# A nanobody against a DUF1064 domain-containing protein

The starting design is a 124-residue nanobody that sets all three CDRs against a largely hydrophobic face of a DUF1064 domain-containing protein.

Target: MNATEAKFANYLRGLEITGEILWWRHEGIKLQLADNTTLNVDFNVMYADGLLVMIDVKGAKAIIEEDAKVKMKVAAEQFPFVFRYAFPRQKKDGGGWIIEEI

Starting design: DVQLVESGGGLVQPGGSLRLSCAYSGSISGIYIIDWYRQAPGKERELVAGIFVFGRNYADSTNYADSVKGRFTISRDSAKNTVYLQMNSLKPEDTAVYYCNAIVFRNRRKSDYWGQGTQVTVSS

Structure prediction before any mutation:
Amino acid sequence: MNATEAKFANYLRGLEITGEILWWRHEGIKLQLADNTTLNVDFNVMYADGLLVMIDVKGAKAIIEEDAKVKMKVAAEQFPFVFRYAFPRQKKDGGGWIIEEI
Amino acid sequence: DVQLVESGGGLVQPGGSLRLSCAYSGSISGIYIIDWYRQAPGKERELVAGIFVFGRNYADSTNYADSVKGRFTISRDSAKNTVYLQMNSLKPEDTAVYYCNAIVFRNRRKSDYWGQGTQVTVSS
């Protein structure tokens, strides 16, 4: 777990305490997209409304690699999950996390 | 409700093998996880292996703790409503009570079920 993922895990722990999420796991799932092609999503999360969400954490939106984008889009069409990216919000803009849909 | 029954534990020498079974009542439909946890005396319960089931049209996803990778294999037989943990190259450090856990995601709810555990002892 890198430093950015560790901060996100702490964020998720807070959401679990408040009841906004019911369950989460770090890298608990590897999705088979094709022969010899898999996707590891950083976090698996169930929200209080029952939505199962796979969240990939990045240090910034600009650093998302093209092959990672393709894998996430393919996964979103193949599996019954919602897929999102999460990146830190800059401190000057209030901090916290930006969560974006795929 | 889901009921889980573990079996297959026992006494085995170092280097030996065991296969644990977790049989669950009825069919579980939808998305679910079957995990194996273990707890040694004086230690916290730890995740050993898990299998994430997404439905008939999807391949299952498996995960393993680093301490058991290459030695343990989790598998599922849906016709028998059973998940297996094949444990090879067993070490004294693998001695623990092994628990089966099911997490079922259905009807916008999470349900969590535990078996009673089965003892595995690795000793010469």

Numbering is sequential along each chain, not an antibody scheme. All structures and binding effects here are computed predictions, not measurements.

The binder's I33, I103, F105 and K110 gather around target W23. Binder I31, F52, F54 and Y58 cover an adjoining patch that includes target I29, L31, L52, F79 and F81. Binder D35 forms a salt bridge with target R25, while binder S61, N63 and R108 hydrogen-bond to the target backbone at K30, G28 and D49, respectively.

Each variant edits the current lead, initially this design, and is compared with it.

## 1. I103V

I103V leaves the prediction about level. In CDR3, isoleucine rests against target W23, whereas the shorter valine only grazes it, so that contact seems to contribute little. The edit is not kept.

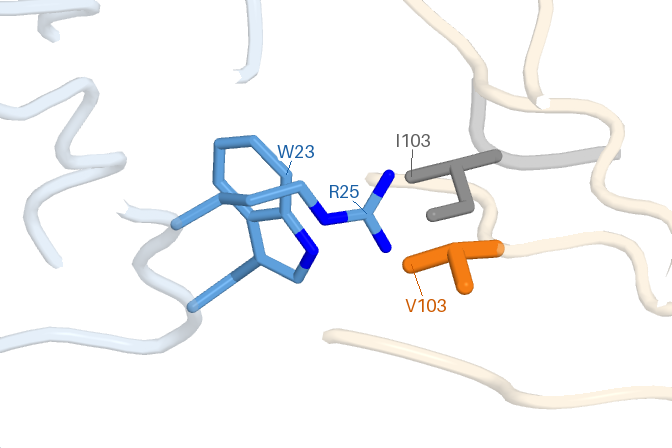
Binder edit I103V near target W23 and R25, with the old side chain gray, the new one orange and target residues blue. Throughout, dashed lines are the polar contacts of just the one model drawn; the text counts only contacts that most of the models share.

## 2. D35Y + Y58D + F105Y

D35Y + Y58D + F105Y comes out far behind in the prediction, with no reliable placement on the target. The edits remove the charge pairing with target R25, put a carboxylate where tyrosine met target Q78, F79 and P80, and add a hydroxyl to the ring beside target W23, M46 and L52. Any could be responsible.

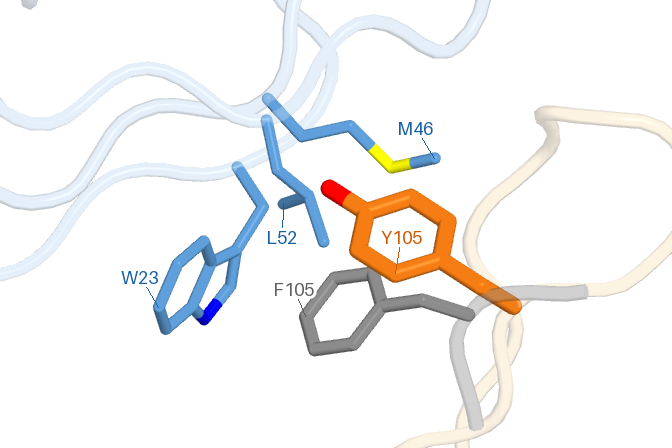
F105Y with target W23, M46 and L52, the variant overlaid on the earlier design's pose.

## 3. F105Y + R108K + K110L

By the score, F105Y + R108K + K110L is far inferior, and its docking is uncertain. These CDR3 edits make a hydrophobic contact more polar, replace the arginine bonded to target D49's backbone, and remove the lysine beside target L22 and W23. Tyrosine at 105 recurs, but is never tested alone.

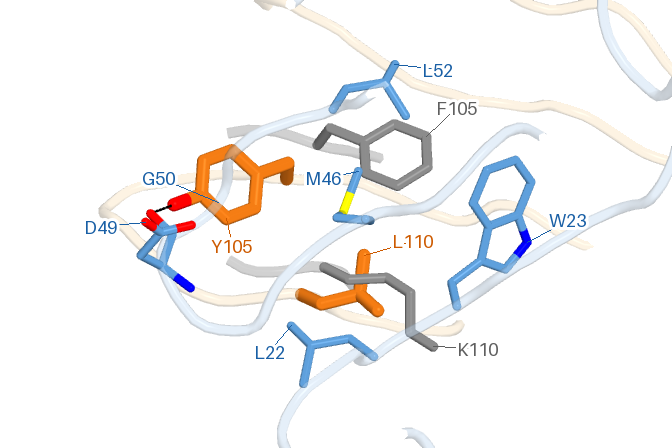
F105Y and K110L with target L22, W23, M46, D49, G50 and L52.

## 4. F105V

F105V alone is predicted to weaken binding. No dependable pose emerges, probably because valine is too short to span target W23, M46 and L52 as the ring does.

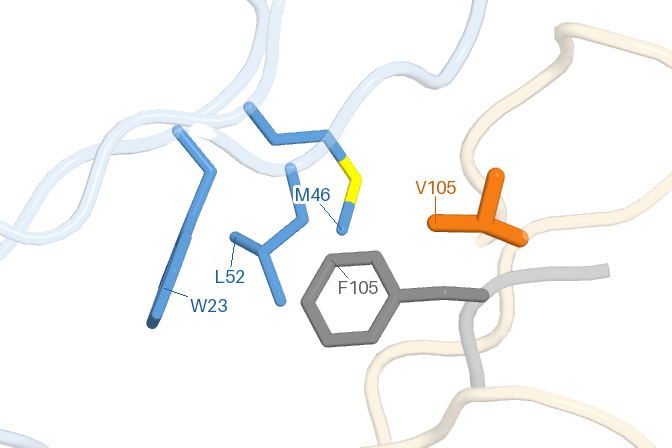
F105V with target W23, M46 and L52.

## 5. F54M + I103V + F105L

F54M + I103V + F105L roughly ties with the current lead and is not kept. Methionine in CDR2 retains target L31, F79 and F81 but loses I29. Binder V103 only brushes target W23, L105 preserves the phenylalanine's partners, and framework L47 gains target R25. In this combination, aliphatic side chains can replace both rings.

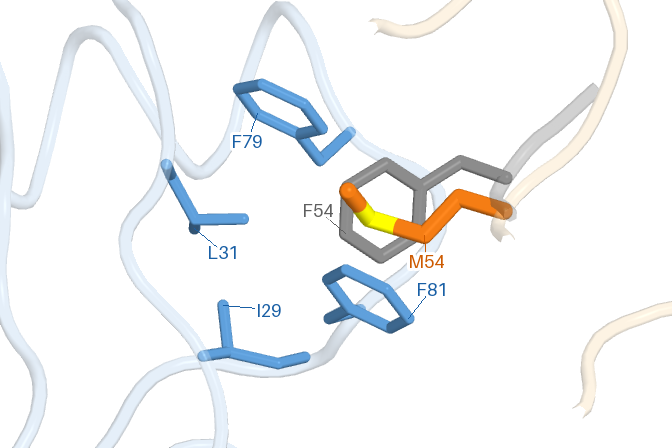
F54M with target I29, L31, F79 and F81.

## 6. F54R

With F54R, the design falls far behind in the prediction and has no trustworthy pose. Phenylalanine sits among target I29, L31, F79 and F81, which presumably offer nothing to compensate a buried charge.

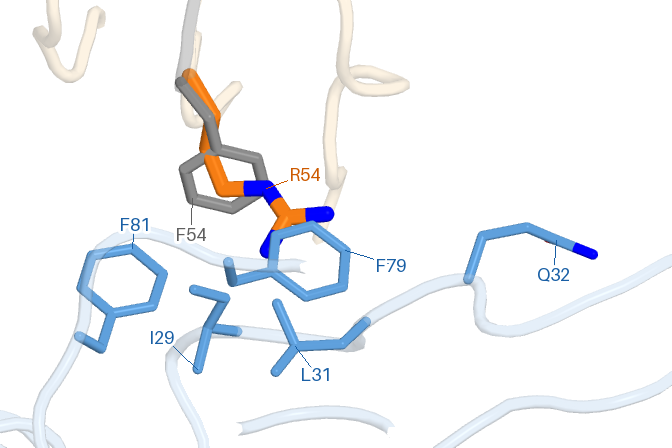
F54R with target I29, L31, Q32, F79 and F81, the variant overlaid on the earlier design's pose.

## 7. F54L + I103M + F105Q

F54L + I103M + F105Q is inferior by the score, and the model cannot place it confidently. The first two edits stay hydrophobic, while the third puts an amide against target W23, M46 and L52. Glutamine is the chemical suspect, though it is not isolated.

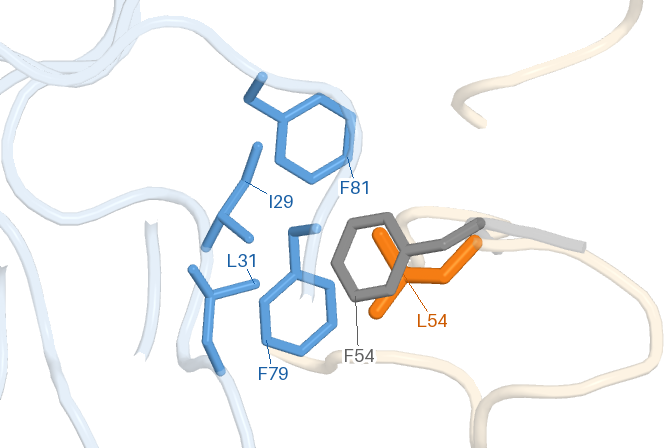
F54L with target I29, L31, F79 and F81.

## 8. I31N + F52Q + Y58V

I31N + F52Q + Y58V is predicted to weaken binding greatly. Amides replace the hydrophobes touching target L52, F81 and I29, and valine replaces the ring over target F79 and P80. Losing so much nonpolar surface may explain why no clear pose remains.

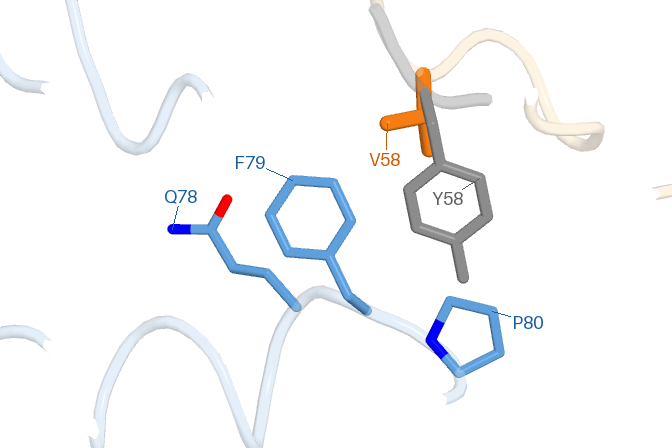
Y58V with target Q78, F79 and P80, the variant overlaid on the earlier design's pose.

## 9. I31K + F52Y + Y58F

The prediction puts I31K + F52Y + Y58F far behind, without a settled pose. Both CDR2 edits keep their rings, but the CDR1 lysine brings a charge where isoleucine touched target L52 and F81. That looks the harshest change, although the hydroxyls may matter too.

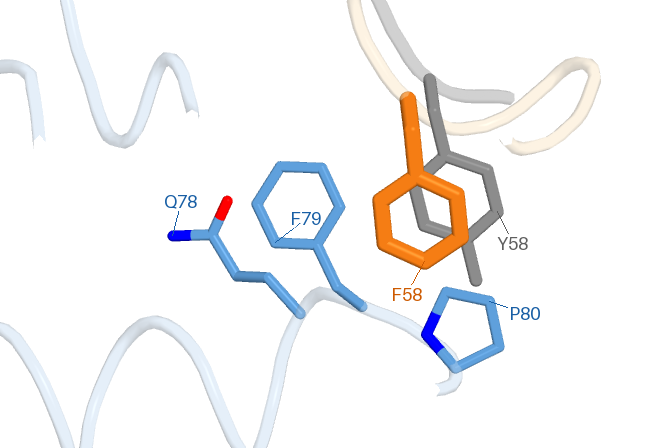
Y58F with target Q78, F79 and P80.

## 10. Y58I + F105I + R109N

Y58I + F105I + R109N comes out behind in the prediction, its position unresolved. Branched isoleucines may fit poorly where flat rings met target F79 and W23. The replaced arginine only grazes target M46, but its share cannot be separated.

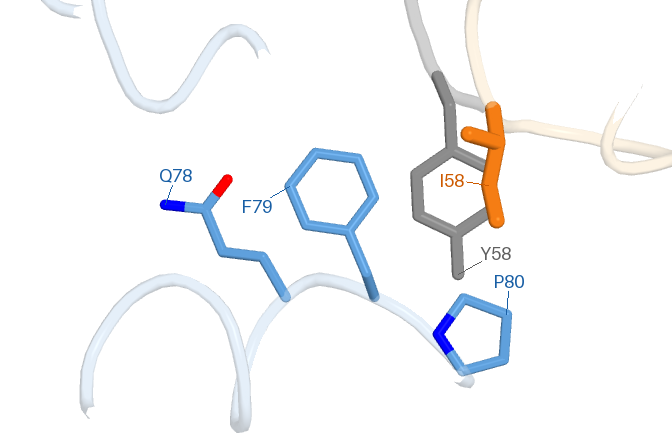
Y58I with target Q78, F79 and P80.

## 11. R109P

R109P is far inferior by the score and yields no reliable pose. The arginine's marginal contact with target M46 does not explain this. Proline may instead distort the CDR3 backbone that positions binder F105, R108 and K110.

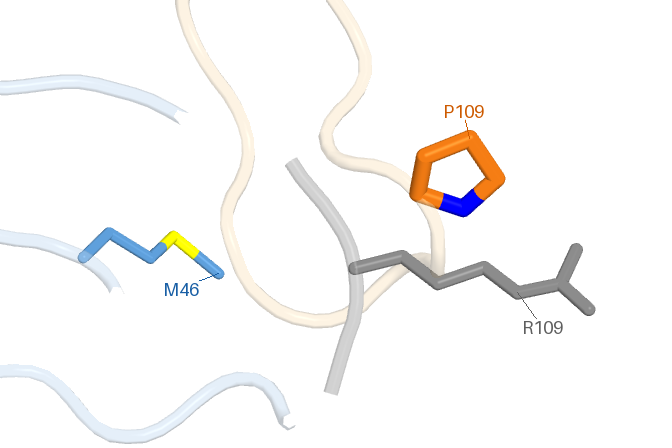
R109P beside target M46.

## 12. I33S + R108G + K110I

For I33S + R108G + K110I, predicted binding is much weaker and the docking uncertain. Two side chains contacting target W23 change, and the arginine bonded to target D49's backbone disappears. Glycine may also loosen CDR3, but no single cause stands out.

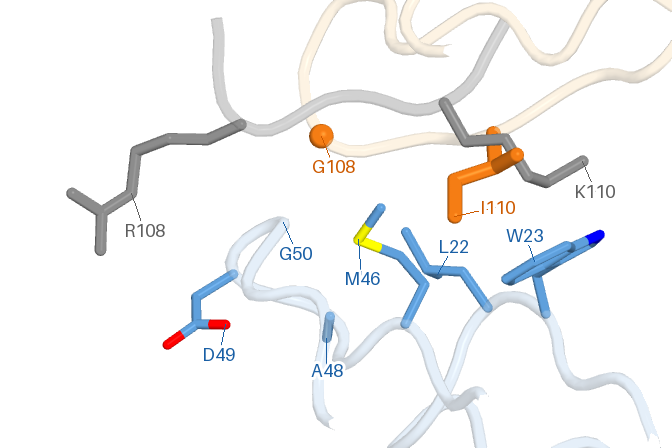
K110I and R108G with target L22, W23, M46, A48, D49 and G50.

## 13. I33P

I33P comes out ahead in the prediction and becomes the current lead. Proline touches target W23 more lightly than isoleucine does, while binder I31 loses target L52 and binder K110 loses target W23. The contacts do not explain the gain; perhaps proline holds CDR1 in a favorable shape.

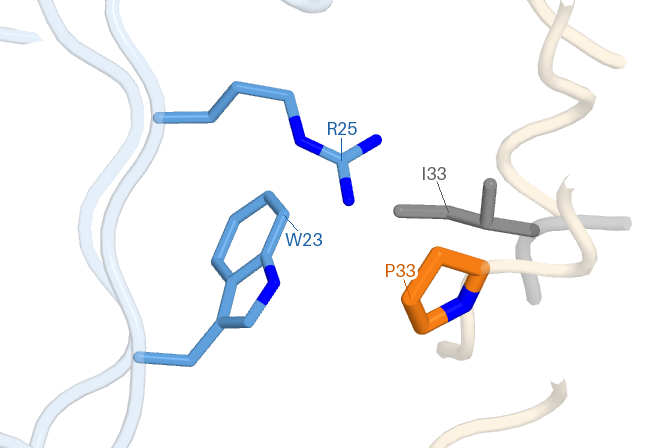
I33P near target W23 and R25.

## 14. F52M

F52M makes no appreciable difference to the score and is set aside. In the current lead, this CDR2 phenylalanine reaches target W23, I29 and L52. Methionine keeps the first two and binder I31 recovers target L52, apparently an even trade.

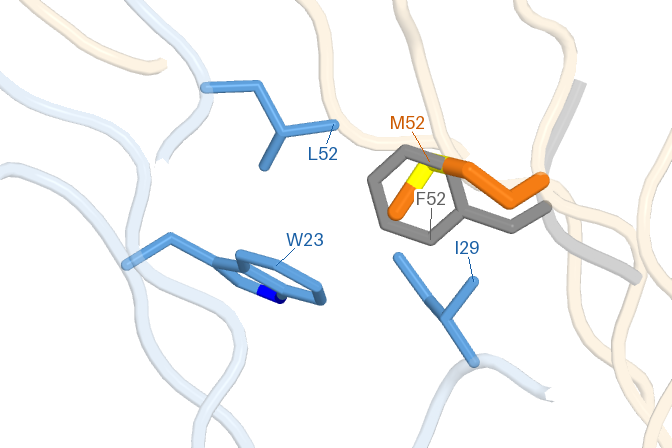
F52M with target W23, I29 and L52.

## 15. Y32F + F52M + S111Y

Y32F + F52M + S111Y is superior by the score, and all three edits carry forward. Binder M52 keeps target W23, I29 and L52, and binder I31 regains target L52. Neither 32 nor 111 steadily touches the target, before or after. Since F52M alone is neutral, one or both may help indirectly, perhaps by shaping the loops.

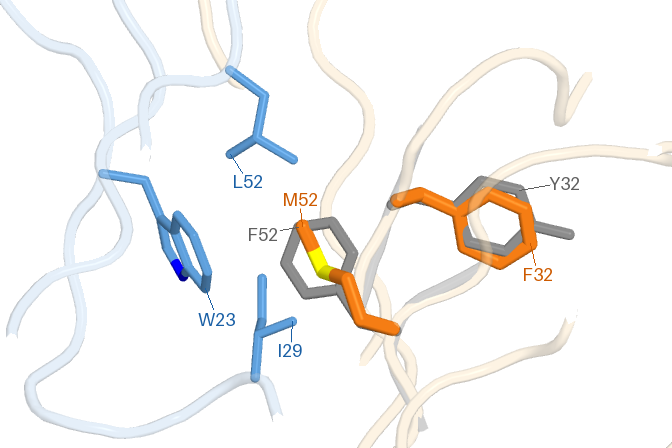
F52M and Y32F with target W23, I29 and L52.

## 16. P33L + I103V + F105R

P33L + I103V + F105R is predicted to weaken binding sharply, leaving no credible pose. The proline beside target W23 is lost, and a charge replaces the ring against target L22, W23 and M46. I103V was neutral earlier, so those two changes are likelier causes.

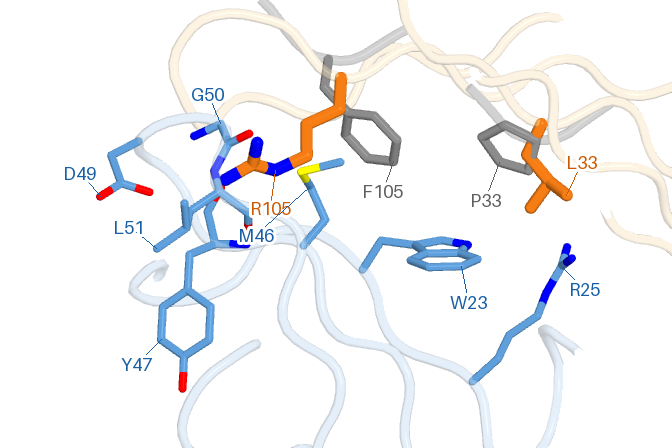
F105R and P33L with target W23, R25, M46, Y47, D49, G50 and L51, the variant overlaid on the earlier design's pose.

## 17. F54L

On its own, F54L is predicted to strengthen binding, and it joins the current lead. Leucine keeps target I29 and F81 but gives up L31 and L52, so added contact is not the explanation; a smaller hydrophobe may seat more easily. Variant 7's setback therefore probably reflects its other edits or its different background.

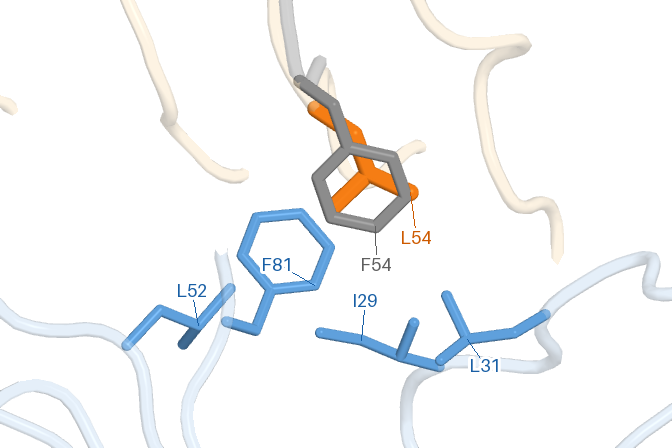
F54L with target I29, L31, L52 and F81.

## 18. Y58G + F105V + K110R

Y58G + F105V + K110R lands far behind in the prediction. Glycine abandons target F79 and P80, and valine keeps target L22 but loses W23 and M46. Arginine preserves lysine's salt bridge to target E16 and adds a hydrogen bond to target L22's backbone. Binder P33 and M52 gain target R25, and I103 settles against target W23, yet the missing rings apparently outweigh these gains.

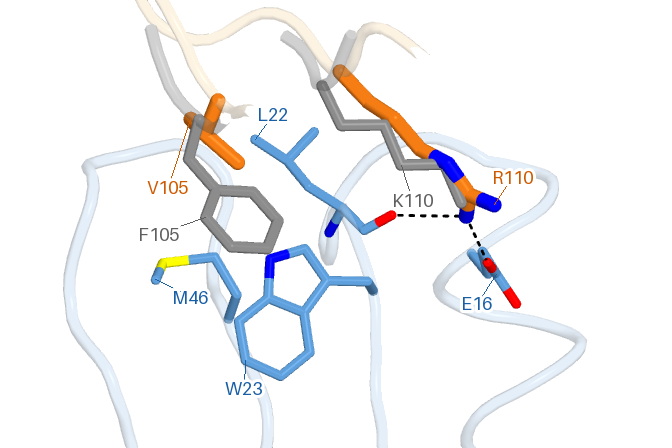
K110R and F105V with target E16, L22, W23 and M46.

## 19. F105L

By the score, F105L is far inferior. Leucine holds target L22 but loses W23 and M46. Binder P33 and I103 gain target R25 and W23, respectively, while binder N63 loses its bond to target G28 and binder R108 leaves target A48, suggesting the nanobody shifts. Leucine was tolerated in variant 5, so its fit seems to depend on the surrounding residues.

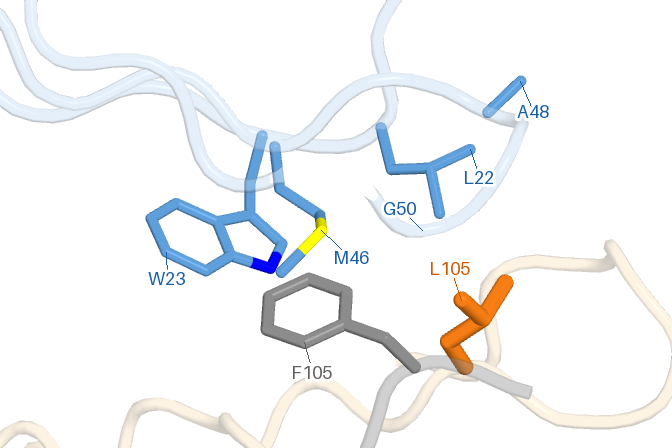
F105L with target L22, W23, M46, A48 and G50.

## What this target wants from a binder

The best design is variant 17, carrying Y32F + I33P + F52M + F54L + S111Y. It is far superior to the start by the score, with a confidently modelled interface.

Final design: DVQLVESGGGLVQPGGSLRLSCAYSGSISGIFPIDWYRQAPGKERELVAGIMVLGRNYADSTNYADSVKGRFTISRDSAKNTVYLQMNSLKPEDTAVYYCNAIVFRNRRKYDYWGQGTQVTVSS

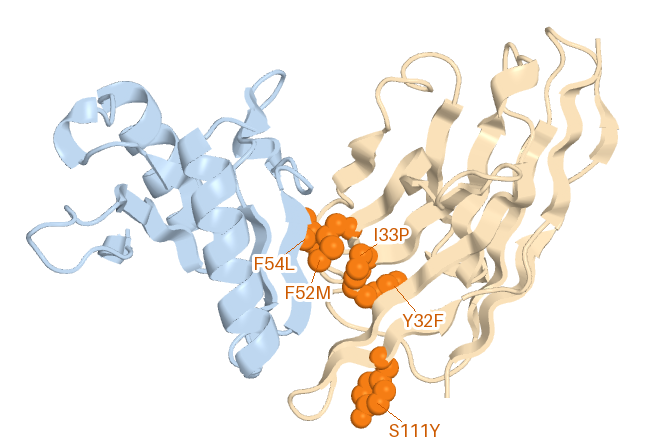
The final complex, with the target pale blue, the binder pale orange and side chains that differ from the start as orange spheres.

The predictions favor hydrophobic coverage of two neighboring patches. At target L22, W23 and M46, they prefer phenylalanine at binder 105, with proline at 33 also meeting W23. Across target I29, L52 and F81, they favor moderately sized hydrophobes: binder I31, M52 and L54. Binder Y58 covers target F79 and P80, though it was only changed alongside other edits.

Polar contacts complete the modelled interface: binder D35 pairs with target R25, binder K110 with target E16, and framework S61 and N63 bond to the target backbone. None was tested alone. Binder F32 and Y111 are favored as a pair despite making no steady contact.

The predictions argue against a charge at 54, a smaller side chain at 105 on its own, and proline at 109. Combinations putting polar residues into the hydrophobic patches also fare poorly. Additional contacts are no guarantee of stronger predicted binding, since both I33P and F54L come out ahead while giving some up.